User: What surface does this nanobody cover on its target, a CENP-V/GFA domain-containing protein from Alphaproteobacteria?

Target: MLEGGCHCGAVRYEVTGDPNHVSVCHCTDCRRCGGATSVAWAGFPIENLSLSGDTAVYCSTPGVERRFCLICGTGLFYTSVEAPEQVDIQIATLDEPDELAPTKHVQLADAVGWEANLHELPRYQRFPEND

Starting nanobody: QVQLVESGGGLVQPGGSLRLSCAASGRSVGYSFLNWVRQPPGKGLEWVSGIDRFGIYTTYADSVEGRFTIIRDNDKKMVYLQMTSLKTEDTAVYYCARTGLGPNKFKYEGQGTQVTVSS

Expert: It covers the target loop from His7 to Ala10, the strand residues Arg12, Leu51 and Ser52, and Gly53, Ile71 and Asp95 in other loops.

In the binder's CDR1, Tyr31 lies against target Arg12 and Asp95, and Phe33 against Cys8, Gly9, Ala10 and Ile71. CDR2 meets target His7, Cys8 and Ile71, while CDR3 runs along Leu51 to Gly53. Numbering is sequential along each chain and follows no antibody scheme. All structures here are predicted, and every verdict on binding is computed from them rather than measured.

User: What does D52E+Y57I do to the binder?

Expert: This mutant is expected to be a weaker binder than the parent, meaning the best design so far. In the parent's CDR2, Asp52 rests against target Cys8 and Tyr57 against target Ile71. The mutant cannot be placed reliably, so its contacts are unknown. The longer acid, the lost ring or both could be responsible.

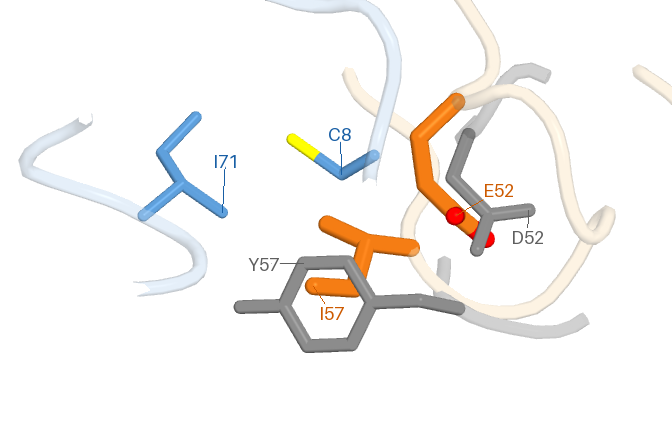
D52E+Y57I beside target Cys8 and Ile71, with old side chains in gray, new ones in orange and target residues in blue. In every panel, a dashed line is a polar contact in that particular model; the text follows the consensus of the predictions, so the two can differ.

User: How about R53E?

Expert: The modelled interface deteriorates. Binder Arg53 lies against target Cys8, and their backbones share a hydrogen bond. Glutamate could make that bond in principle, yet the mutant has no dependable pose. Reversing the charge may be unfavorable against a target that is acidic overall.

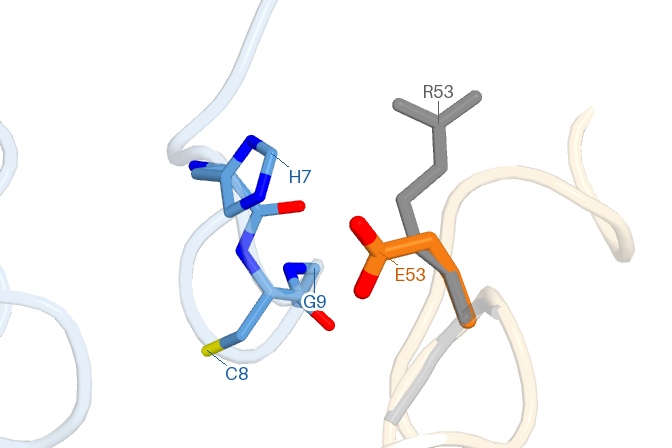
R53E laid onto the parent's pose, with target His7, Cys8 and Gly9.

User: And F33V, in CDR1?

Expert: That swap is predicted to impair binding. Binder Phe33 spans target Cys8, Gly9, Ala10 and Ile71 and makes a backbone-to-backbone hydrogen bond with Gly9. Where valine would sit is uncertain, but it is probably too short to cover this largely nonpolar patch.

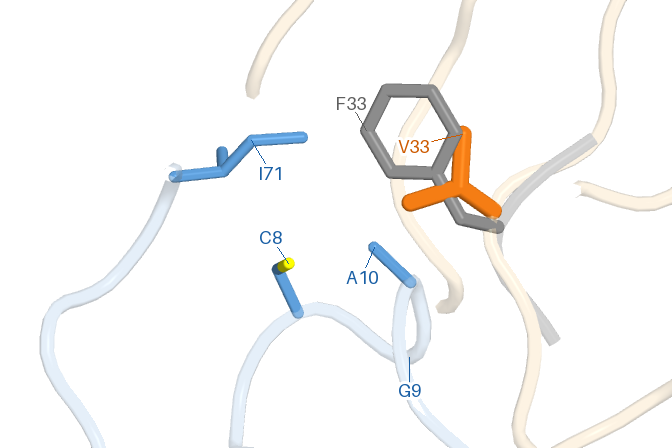
F33V superimposed on the parent's pose, with target Cys8, Gly9, Ala10 and Ile71.

User: What happens with Y31R+P103K?

Expert: A weaker binder is expected. The parent's Tyr31 leans on target Arg12 and Asp95, while Pro103 in CDR3 only grazes target Asp54. The prediction gives no trustworthy arrangement for the mutant. Arginine might be repelled by target Arg12, or losing proline might loosen CDR3, but the two effects cannot be separated.

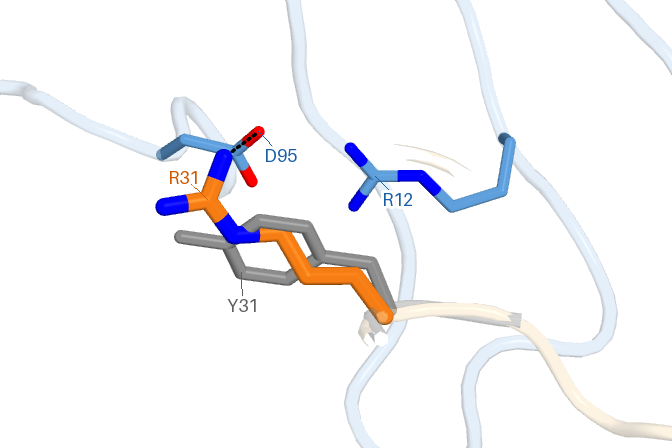
The Y31R swap near target Arg12 and Asp95.

User: What about Y31I alone?

Expert: It is predicted to impair binding. Tyrosine's contacts with target Arg12 and Asp95 give way to an unresolved pose. Isoleucine is shorter, branched near the backbone and wholly nonpolar, which plausibly makes it a poor partner for two charged residues.

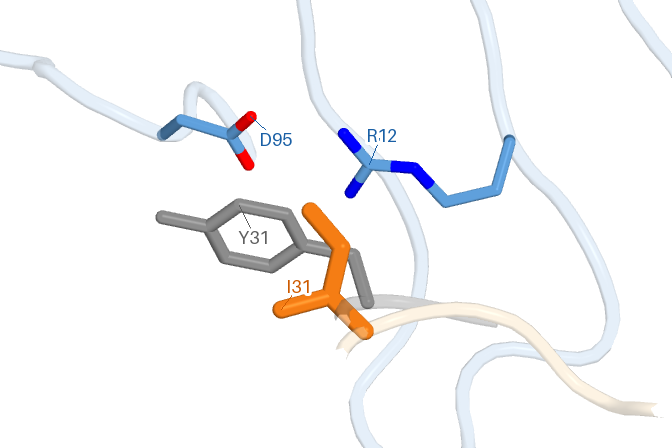
Y31I with target Arg12 and Asp95.

User: How does D52I fare?

Expert: The modelled interface deteriorates. Binder Asp52 sits against target Cys8, and with isoleucine there the nanobody's placement becomes doubtful. The small polar side chain may fit the space better or help shape CDR2.

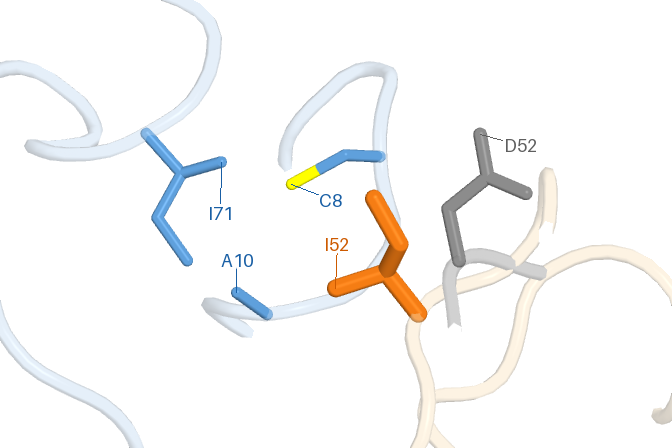
D52I with target Cys8, Ala10 and Ile71.

User: What does R27N do?

Expert: This mutant is expected to be a weaker binder. Arg27, early in CDR1, makes only glancing contact with target Glu3, and no reliable pose emerges with asparagine. Lost charge attraction is possible, but so faint a contact does not explain the result.

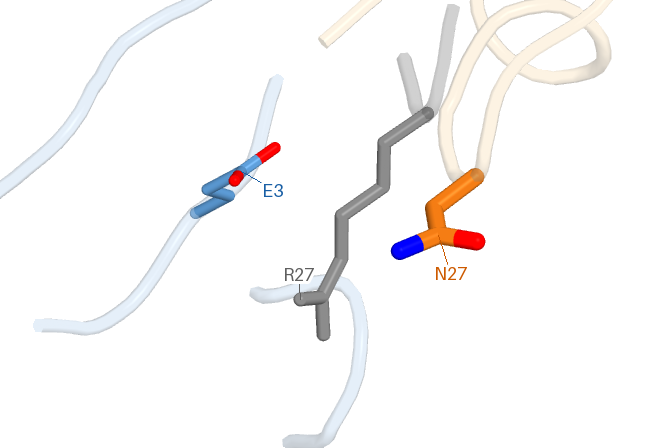
R27N beside target Glu3.

User: And G102Q, in CDR3?

Expert: Glutamine there is predicted to impair binding. Binder Gly102 just brushes target Asp54, and the mutant's contacts cannot be assigned. Glycine allows backbone shapes that other residues resist, so the loop may depend on that freedom.

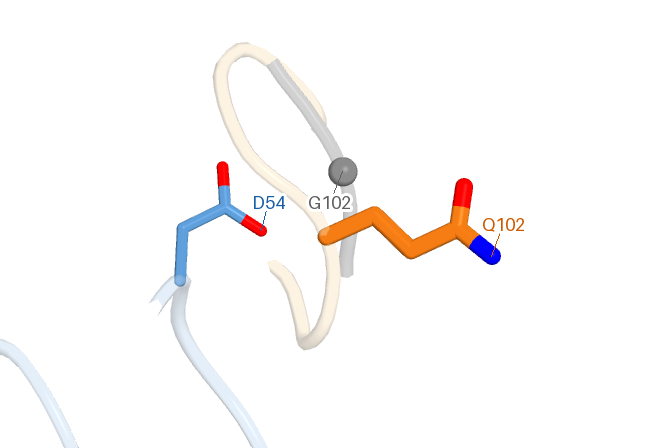
G102Q laid onto the parent's pose, near target Asp54.

User: What about G102L?

Expert: The modelled interface deteriorates here too. The light contact with target Asp54 again gives way to an uncertain placement. Since both a polar and a nonpolar side chain lose to glycine, space or backbone shape seems more important here than polarity.

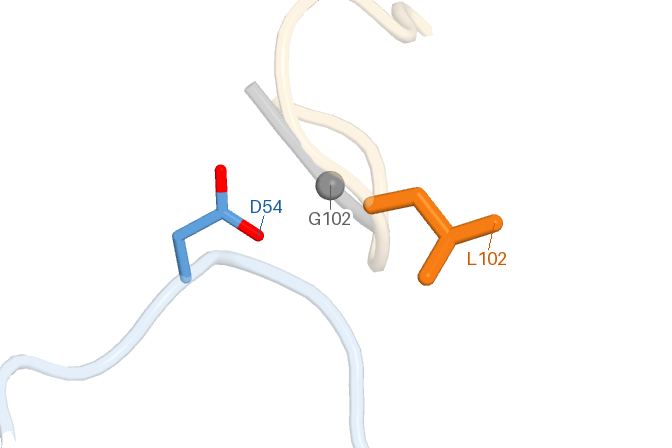
G102L overlaid on the parent's pose, near target Asp54.

User: How does Y31K fare?

Expert: It is expected to be a stronger binder, and it replaces the starting design as the parent. Binder Lys31 keeps tyrosine's contacts with target Arg12 and Asp95 and adds a salt bridge to Asp95. Binder Lys31 and Arg53 both now lie near the like charge of target Arg12, a cost the bridge apparently outweighs. Arginine at position 31 was also positive, but it differs in shape and came with P103K, so that mutant is no clean test of charge.

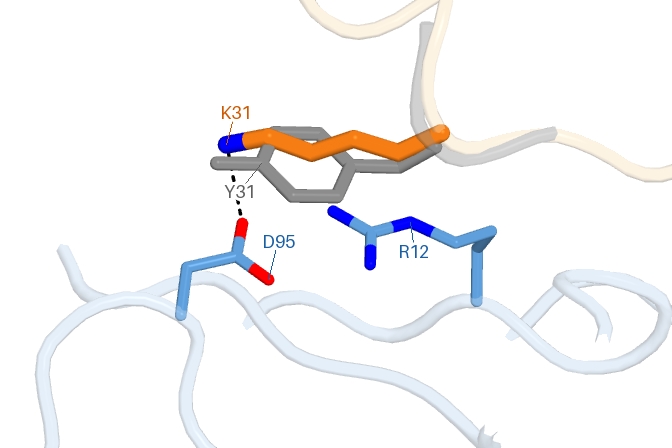
Y31K with target Arg12 and Asp95.

User: What does S32Y+F33W do on that parent?

Expert: The modelled interface improves, and both swaps are carried forward. Binder Ser32 hardly reaches target Gly9 and Arg12, whereas Tyr32 settles against Arg12. Binder Trp33 keeps phenylalanine's contacts with target Cys8, Gly9, Ala10 and Ile71, including the backbone bond to Gly9. The close approaches of binder Lys31 and Arg53 to the charge of target Arg12 also disappear. Broader aromatic coverage and less repulsion could both help, though neither swap can be credited alone.

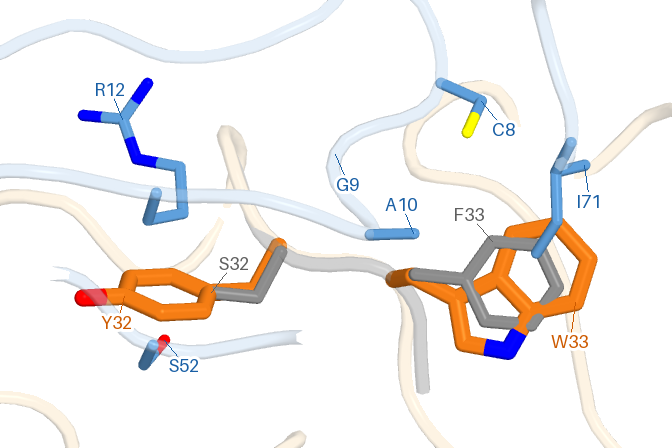
S32Y+F33W with target Cys8, Gly9, Ala10, Arg12, Ser52 and Ile71.

User: And W33P?

Expert: This mutant is expected to be a far weaker binder. It has no credible pose to replace the fit of binder Trp33 over target Cys8 to Ala10 and Ile71. Proline removes the broad ring, constrains the backbone and lacks an amide hydrogen, so it probably disrupts both the packing and the backbone bond to target Gly9.

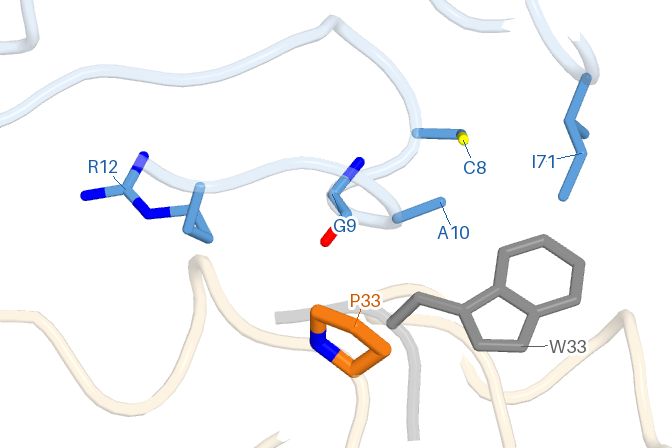
W33P with target Cys8, Gly9, Ala10, Arg12 and Ile71.

User: What happens with W33M+R53I?

Expert: The pair is predicted to impair binding. Binder Met33 touches the same target residues as tryptophan and keeps the backbone bond to Gly9. Binder Ile53 likewise keeps arginine's contact and backbone bond with target Cys8. The contacts therefore leave the loss unexplained, although a smaller surface at position 33 or the missing charge at 53 might contribute.

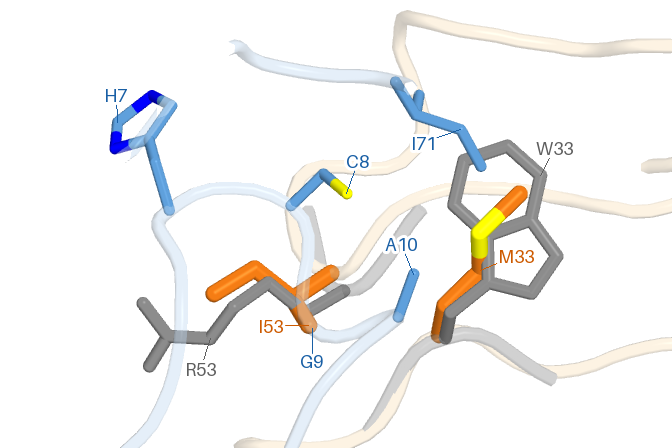
W33M+R53I with target His7, Cys8, Gly9, Ala10 and Ile71.

User: What about K31Y, restoring the starting residue?

Expert: The modelled interface deteriorates, so lysine stays. Binder Tyr31 still lies against target Arg12 and Asp95, but the salt bridge is gone. A hydrogen bond gained between binder Thr99 and target Ser52 evidently does not compensate. This supports the idea that lysine's charge is useful, even with Tyr32 and Trp33 beside it.

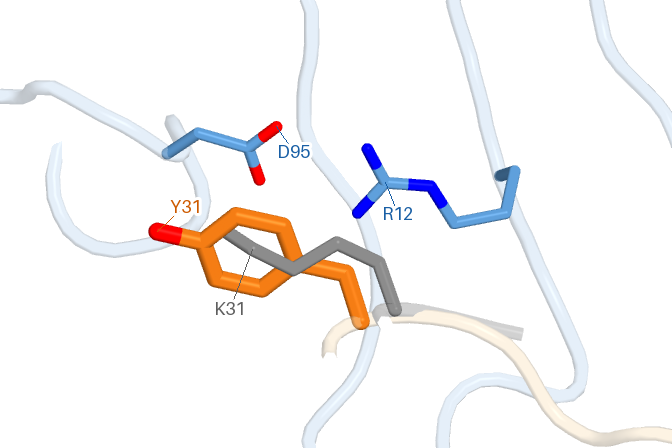
K31Y with target Arg12 and Asp95.

User: How does T99N fare?

Expert: It is predicted to improve binding greatly, and the mutant becomes the parent. In the previous parent's CDR3, Thr99 hydrogen-bonds to the backbone of target Ala10 and rests against target Gly53. Asn99 keeps the Ala10 bond, gives up the Gly53 contact and bonds through its own backbone to target Ser52, as threonine does in the starting design. Asparagine's longer reach may let it hold both target segments at once, though that modest change may not explain so large a gain.

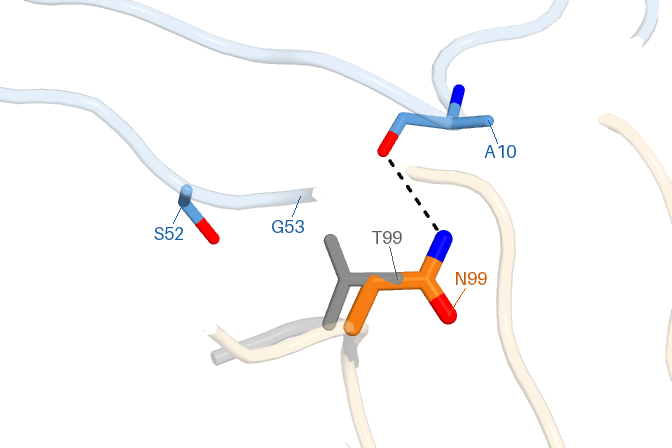
T99N with target Ala10, Ser52 and Gly53.

User: Which design comes out best overall?

Expert: The one carrying Y31K+S32Y+F33W+T99N is expected to be a far stronger binder than the start, and its interface is modelled with confidence.

Its sequence: QVQLVESGGGLVQPGGSLRLSCAASGRSVGKYWLNWVRQPPGKGLEWVSGIDRFGIYTTYADSVEGRFTIIRDNDKKMVYLQMTSLKTEDTAVYYCARNGLGPNKFKYEGQGTQVTVSS

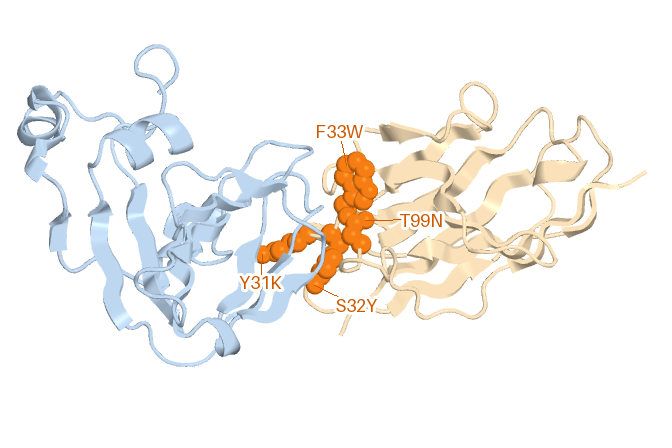
The whole final complex, with the target in pale blue, the binder in pale orange and side chains that differ from the start as orange spheres.

User: What does this target want from a binder?

Expert: The predictions favor backbone pairing, with binder Trp33, Arg53 and Gly100 bonded to target Gly9, Cys8 and Gly53, respectively. Around those bonds, they favor a large aromatic at binder position 33 over the Cys8 loop and Ile71, together with tyrosine at 32 against target Arg12. Asparagine is preferred at 99, linking target Ala10 and Ser52. Lysine is preferred at 31 beside target Asp95, although the final model shows contact there without the salt bridge.

The retained residues complete the modelled interface. Binder Arg27 forms a salt bridge with target Glu3, to which binder Ser28 also hydrogen-bonds. Binder Asp52, Phe54 and Tyr57 meet target Cys8, His7 and Ile71, respectively. In CDR3, Leu101 lies against target Leu51 and Asp54, and the Gly102 backbone bonds to that aspartate.

On the binder, the predictions disfavor proline at 33 most strongly. They also argue against valine there, isoleucine at 31 or 52, glutamate at 53, asparagine at 27 and bulky replacements for Gly102.